# Side-chain replacements in a minibinder for a bacterial tail protein

Our target is a bacterial tail protein.

Target sequence: MEIKTLEDAIGDILNKIEEKLAEAKQDGGKIEDVKTLIIGMKTSQKPATPAIWVMTGETIIDTTTTLTMWERWSMEIVIIGVIYNSEDAKEGFKEANILTARAKNILLADRTLGFGHGTFFQDIKSKRFDGNNPYFKNGNYYSAAFTLTTVFTVRE

Starting binder: MSEEDLEKILKKQAEVVEEAKKIEEKDYEKIGKEYQEFAKELGVKVDLKIFVLVLIAMLYFTS

In silico complex, binder last:
């Protein structure tokens, strides 16, 4: 039975997300056009677009009914896609949403996120009422975002 | 969403971005809340925390 601390669980989840998106970024993958993939921290250089940026949102204890040995947590994952389009605002809007939706769907394709059943990792799912997909325009840059929730167990 | 509503949203977002360039990041929540109220009148639900993160990202990519 796999035992994870909170710190290790978060790190493993983020590493797996990076691994899956990086695989899909390779030739023939669904996000092969992505030039920059960022997990967590900003870089010192302006990233090339199209880009996918993955950040964490709220990380909260999901249940207080765990025995002294187990805790169930949830952690929000925010996926932000950014593209450049000099021709048409409507197309820029569509491209940003499509790119970001592809990244979301890559992660949702395996609800175990590749950890397998019976592990510390319980689920990855869309946030309920995923109508919180803000889009942005700045000059010819467009962005969109999707939020996922990961659910996992730890033992402190 | 109508084409007219989309144009209003894009124009307002451009204004928010220009304002954000003039203020510190700690104050982005304030202008995000103003945008959230604007979007609500058009029937667009905006998560304030996500909006601020996306605003930060956009300024990062365009700075």
């Amino acid at each position: 039975m796999e035992i994870k601390t909170l710190e290790d669980a978060i790190g493993d989840i983020l590493n797996k997300i990076e691994e899956k998106l990086a695989e899909a970024k390779q030739d023939g993958g669904k996000i092969e056009d992505v030039k920059t993939l960022i997990i967590g921290m900003k870089t010192s250089q302006k990233p090339a677009t199209p880009a996918i940026w993955v950040m964490t949102g709220e990380t909260i204890i999901d249940t207080t009914t765990t025995l002294t040995m187990w805790e169930r947590w949830s952690m929000e994952i925010v996926i932000i896609g950014v593209i450049y389009n000099s021709e048409d605002a409507k197309e820029g809007f569509k491209e940003a949403n499509i790119l970001t939706a592809r990244a979301k769907n890559i992660l949702l394709a395996d609800r175990t996120l590749g950890f397998g059943h019976g592990t510390f990792f319980q689920d990855i799912k869309s946030k309920r009422f995923d109508g919180n997909n803000p889009y942005f325009k700045n000059g010819n840059y467009y962005s969109a975002a999707f939020t996922l929730t990961t659910v996992f167990t730890v033992r402190e | 969403m109508s084409e007219e509503d989309l144009e209003k949203i894009l124009k307002k977002q451009a204004e928010v971005v220009e304002e954000a360039k003039k203020i510190e990041e700690k104050d982005y929540e304030k202008i995000g809340k103003e945008y959230q109220e604007f979007a609500k009148e058009l029937g667009v639900k905006v998560d304030l925390k996500i909006f601020v993160l996306v605003l930060i990202a956009m300024l990062y990519f365009t700075s």

Every structure and effect here comes from a prediction, and real binding may differ.

## 1. L10->Y

We begin in the binder's first helix, where L10->Y is predicted to be beneficial. Leucine rests against target Y135 and K137, while tyrosine keeps only K137. Its ring may suit the long hydrocarbon stem of that lysine, though the contacts show no obvious gain. This design becomes the incumbent, the best so far.

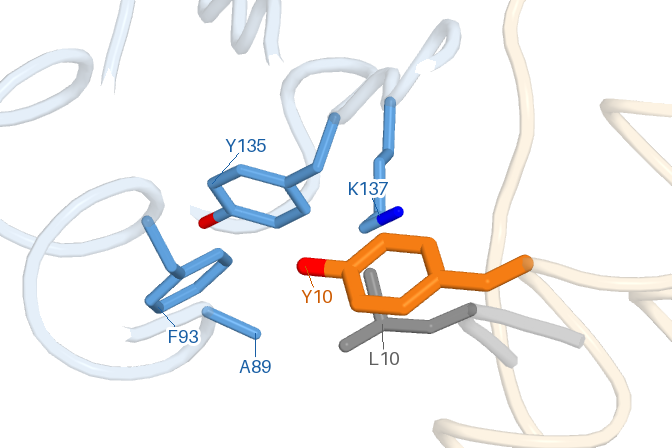
L10->Y near target F93, Y135 and K137, with the old side chain gray, the new one orange and target residues blue. Here and below, any dashes link polar atoms that lie close in one sampled model; only those that persist from model to model count as bonds in the text.

## 2. Y60->Q

Y60->Q, at the end of the third helix, is predicted to be neutral. Tyrosine touches target K42, T43 and W53 and hydrogen-bonds to the T43 backbone. Glutamine retains only W53, so the ring appears dispensable. The incumbent stays.

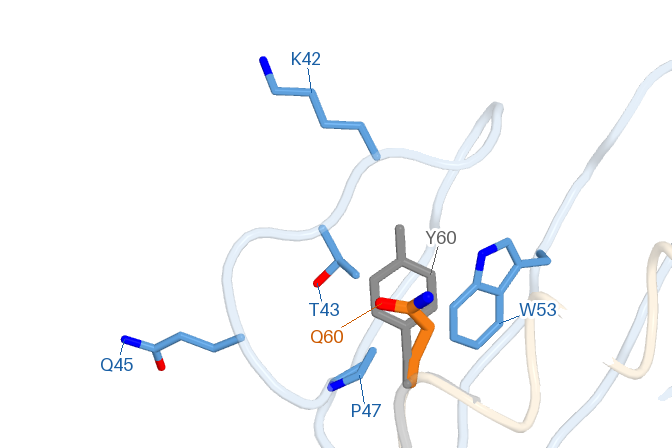
Y60->Q beside target K42, T43 and W53.

## 3. L53->Y

The prediction for L53->Y, also in the third helix, is deleterious. Leucine lies against target M55. Tyrosine keeps that contact, reaches G57 and V78, and hydrogen-bonds to the target's T56 backbone. These gains don't explain the result, but they remind us that more contact need not improve a design. We keep leucine.

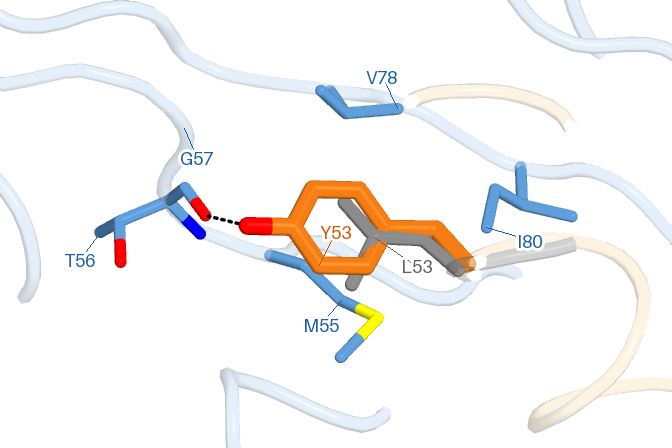
L53->Y with target M55, T56, G57 and V78.

## 4. L53->Q

L53->Q is predicted to be deleterious too. Glutamine preserves leucine's contact with target M55 and adds the T56 backbone bond, while binder M58 loses touch with target K137. That hydrogen bond is apparently not enough by itself, and the incumbent stands.

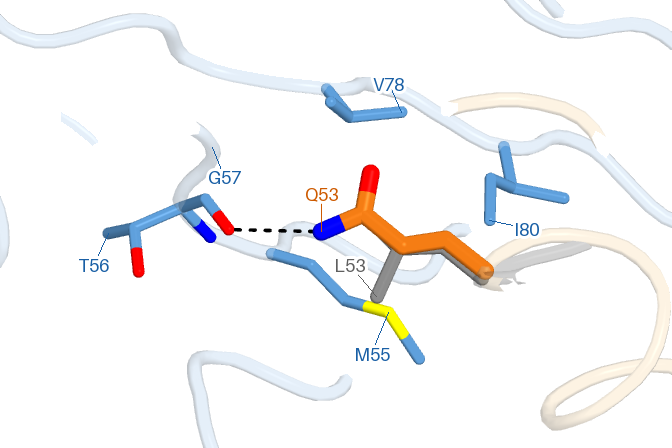
L53->Q next to target M55 and T56.

## 5. Y10->S/K45->S/M58->L

Together, Y10->S/K45->S/M58->L are predicted to be strongly deleterious, and the binder can no longer be placed reliably. In the incumbent, Y10 meets target K137, and the loop residue K45 meets N132. M58 nestles among target V82, F136, K137, N138 and Y141 through S143. Branched leucine might fit there less well than flexible methionine, but the serines also remove contact surface, so we can't assign blame. We keep none of them.

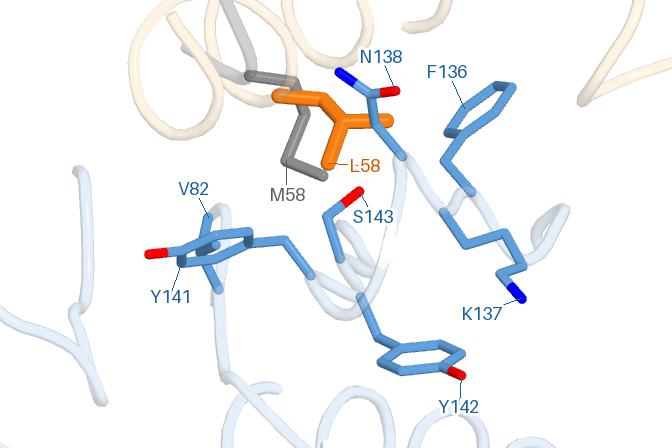
M58->L among target V82, F136, N138, Y141 and Y142.

## 6. V17->S/I50->P/L55->A

V17->S/I50->P/L55->A is likewise predicted to be strongly deleterious, leaving the binding geometry uncertain. Binder V17, in the first helix, and L55, in the third, normally touch target F136, while I50 covers V78 and P134. Serine and alanine offer less hydrophobic surface, and proline may disturb the third helix. Any of these could matter, and the incumbent remains.

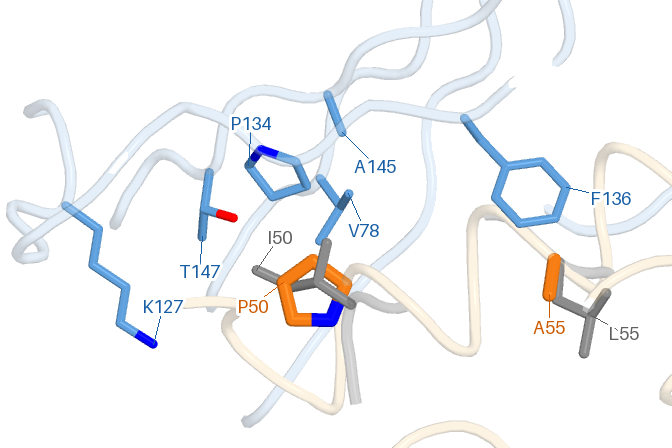
I50->P and L55->A near target V78, P134 and F136.

## 7. K49->Q/L55->F/F61->L

For K49->Q/L55->F/F61->L, all in the third helix, the predicted effect is strongly deleterious. Binder position 49 trades a salt bridge with target E58 for contact with G57, and position 55 stays against F136. At position 61, leucine keeps target P47 and V82 and gains W53, but gives up K46, T49 and Y141. The lost charge pair and the lost ring are both plausible causes. We set this design aside.

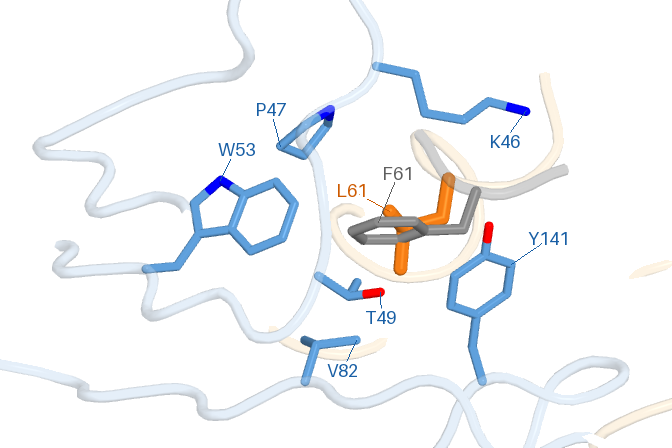
F61->L among target P47, T49, W53, V82 and Y141.

## 8. Q13->R/K49->I/L55->M

Q13->R/K49->I/L55->M is predicted to be strongly deleterious, and no dependable arrangement of the complex emerges. In the incumbent's first helix, Q13 hydrogen-bonds to the backbone of target Y135 and K137, on either side of F136. Arginine may not reproduce that geometry. Isoleucine also cannot form the salt bridge to target E58, and methionine changes another neighbor of F136. We can't separate these effects, and the incumbent holds.

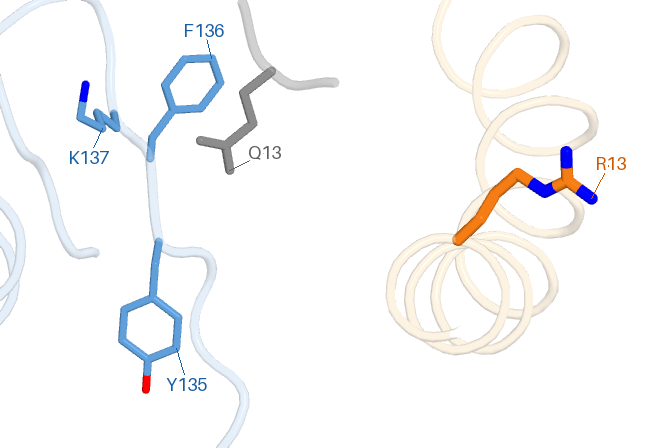
Q13->R beside target Y135, F136 and K137, with the variant laid onto the earlier design's pose.

## 9. Q13->L/I50->L/L53->N

A strongly deleterious effect is predicted for Q13->L/I50->L/L53->N. Leucine at binder position 13 still touches target F136, but its side chain cannot make glutamine's hydrogen bonds. Position 50 adds target F129 and A145 to V78 and P134, and position 53 stays against M55. The missing bonds are a reasonable suspect, although the asparagine could contribute. Nothing is carried forward.

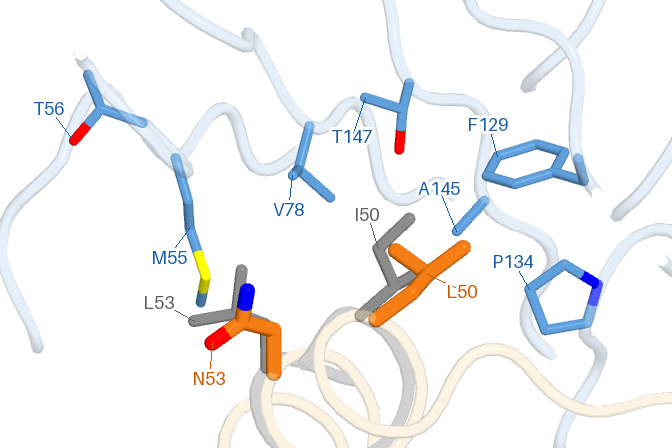
I50->L and L53->N with target M55, V78, F129, P134 and A145.

## 10. E7->K/I23->L/F61->I

E7->K/I23->L/F61->I is predicted to be deleterious. Binder positions 7, in the first helix, and 23, in a loop, have no lasting target contact before or after. Isoleucine at 61 keeps most of phenylalanine's neighbors, exchanging target K46 for W53, and the backbone of binder M58 loses its hydrogen bond to target N138. A flat ring may fill this site better, though the other replacements could act through the binder's fold. We stay with the incumbent.

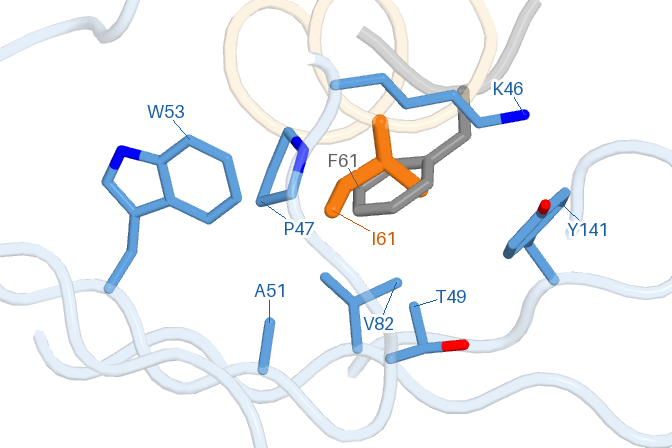
F61->I surrounded by target P47, T49, W53, V82 and Y141.

## 11. V54->H

In the middle of the third helix, V54->H is predicted to be neutral. Valine touches target I80 and F136. Histidine keeps both, extends to Y135 and A144, and hydrogen-bonds to S143, while binder M58 and F61 lose some contact. The new bond may simply offset the cost of burying a polar group. Valine stays.

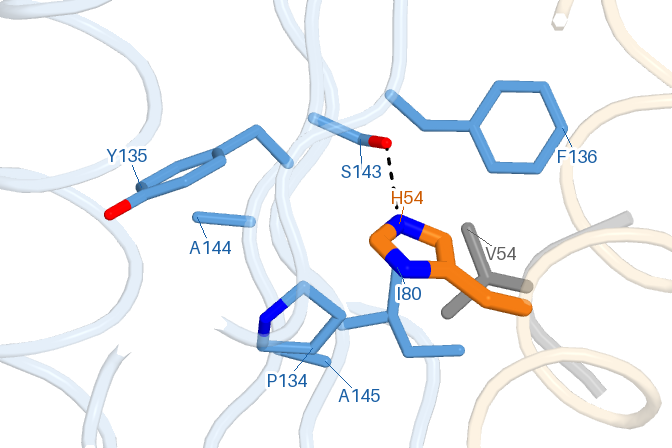
V54->H near target I80, F136 and S143.

## 12. K45->D/I50->F/L55->Y

With K45->D/I50->F/L55->Y, the prediction is strongly deleterious, and the model finds no convincing placement. The original residues touch target N132, the V78 and P134 pair, and F136, respectively. The new rings might crowd the interface, and aspartate could bring negative charge near target D130. Both ideas are conjecture, and the incumbent is unchanged.

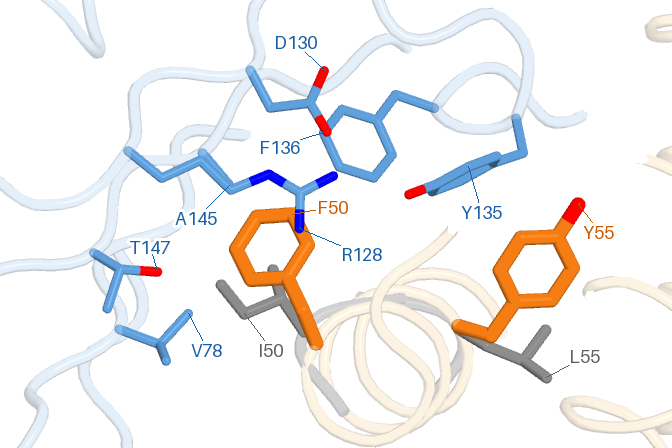
I50->F and L55->Y near target V78, D130, Y135 and F136.

## 13. I23->L/L53->K/F61->I

I23->L/L53->K/F61->I is predicted to be deleterious. Binder position 23 stays off the interface. Lysine at 53 keeps target M55, adds V78 and bonds to the T56 backbone. Isoleucine at 61 gains target W53 but loses K46 and T49, and binder M58 again loses its bond to N138. The echo of design 10 casts suspicion on F61->I, although I23->L is present both times. We adopt none of these.

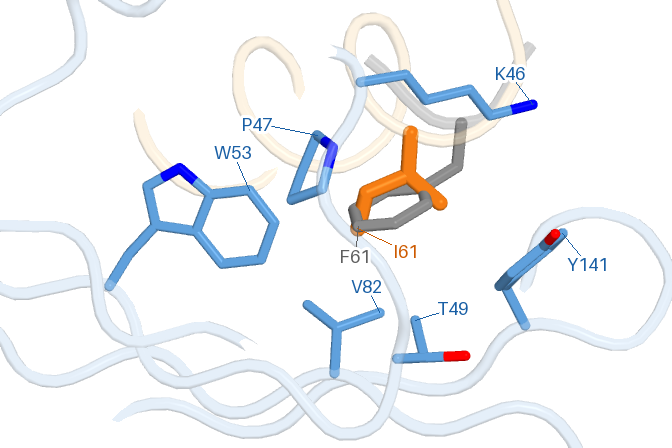
F61->I with target K46, P47, T49, W53 and Y141.

## 14. M1->P/A57->V/Y60->Q

The combination M1->P/A57->V/Y60->Q is predicted to be beneficial. At the binder's N-terminus, proline grazes target F93, where methionine had no stable partner. In the third helix, valine keeps alanine's contact with target W53 and also reaches I80, plausibly filling hydrophobic space.

Glutamine at 60 gives up target W53, stays against K42, and hydrogen-bonds to T43 and the backbones of M41 and T43. It was neutral alone, so the gain may come from the other replacements or from their cooperation. All three enter the new incumbent.

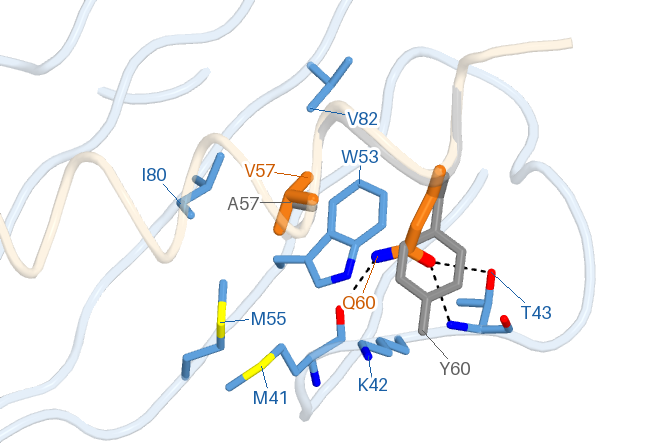
Y60->Q and A57->V beside target M41, K42, T43, W53 and I80.

## 15. L53->K

On this background, L53->K is predicted to be beneficial. Lysine's hydrocarbon stem preserves leucine's contacts with target M55 and V78, and the residue adds a hydrogen bond to the T56 backbone. Binder D47 also gains a backbone bond to target G131.

Tyrosine and glutamine made the T56 bond too, yet were deleterious in an earlier background. Perhaps lysine's flexibility and charge suit the site better, or perhaps the intervening replacements matter. This design is now the incumbent.

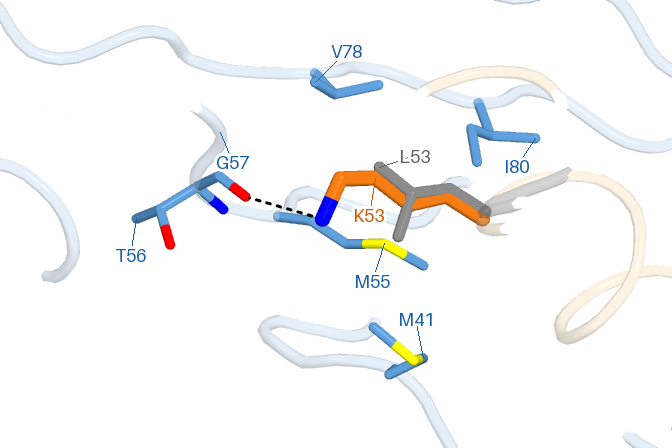
L53->K alongside target M55, T56 and V78.

## 16. K45->L

The loop replacement K45->L is predicted to be neutral. The incumbent's lysine now forms a salt bridge with target D130. Leucine touches N132 instead, and the bond between binder D47 and target G131 disappears. These polar interactions seem to add little, or the new contact compensates. We retain lysine.

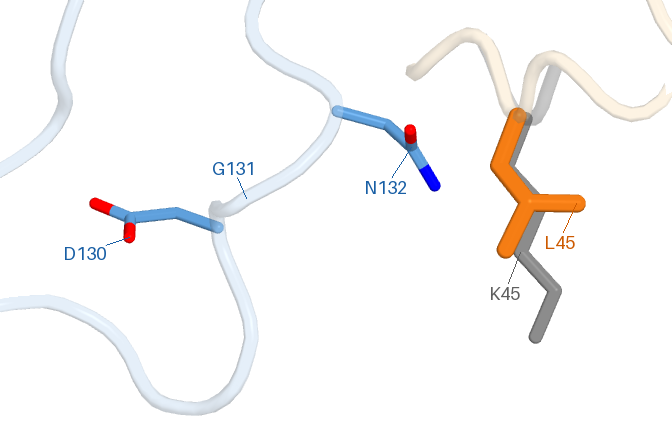
K45->L near target D130, G131 and N132.

## 17. I50->L

We get a neutral prediction for I50->L. Isoleucine sits against target N132 and P134, while leucine exchanges P134 for V78. Either hydrophobic shape seems acceptable, which suggests this replacement was not the main problem in design 9. The incumbent keeps isoleucine.

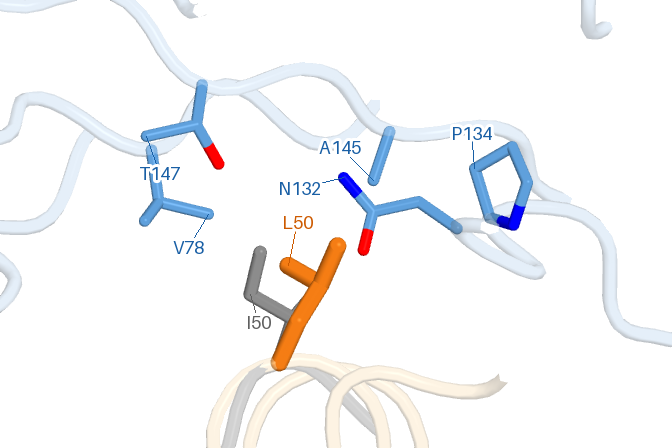
I50->L with target V78, N132 and P134.

## 18. V54->N

V54->N is predicted to be neutral. Asparagine maintains valine's contacts with target I80 and F136 and hydrogen-bonds to S143, while binder D47 loses its bond to target G131. As with histidine, a polar residue that finds a partner seems tolerated without being an improvement. The incumbent stays.

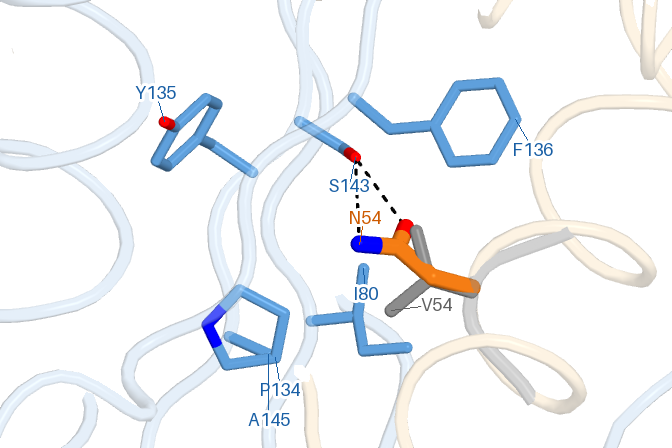
V54->N beside target I80, F136 and S143.

## What this target wants from a binder

Design 15 is the best overall, carrying M1->P/L10->Y/L53->K/A57->V/Y60->Q. It is predicted to be a large improvement on the start, with a confidently modelled interface.

Final binder: PSEEDLEKIYKKQAEVVEEAKKIEEKDYEKIGKEYQEFAKELGVKVDLKIFVKVLIVMLQFTS

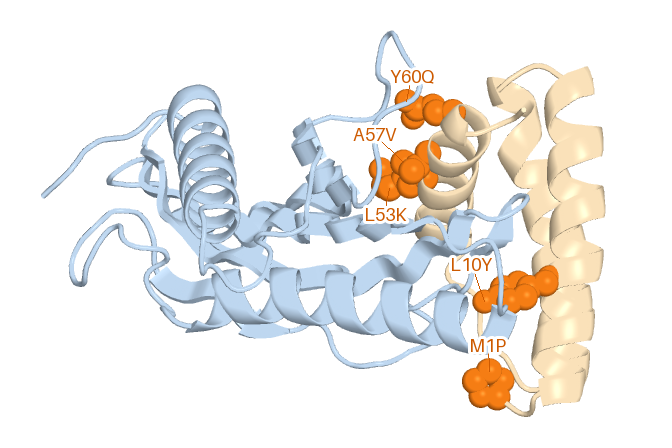
The final complex, with the target pale blue, the binder pale orange and side chains that differ from the start as orange spheres.

The predictions favor hydrophobic cover around target F136, supplied by binder V17, F51, V54, L55 and M58. Alongside, they favor tyrosine at binder position 10 against target K137, with Q13 bonding to the nearby target backbone.

Along the third helix, the favored design has lysine at 53 over target M55 and V78, valine at 57 against W53 and I80, and phenylalanine at 61 between P47 and Y141. Glutamine at 60 supplies hydrogen bonds around target T43, though neither it nor V57 shows a benefit in isolation.

There appears to be room for leucine at binder positions 45 and 50, and for histidine or asparagine at 54. The predictions argue against tyrosine or glutamine at 53, at least in the background tested. They also suggest caution with binder Q13, K49, L55, M58 and F61: every design that replaces one is predicted to be deleterious, though always with other replacements present.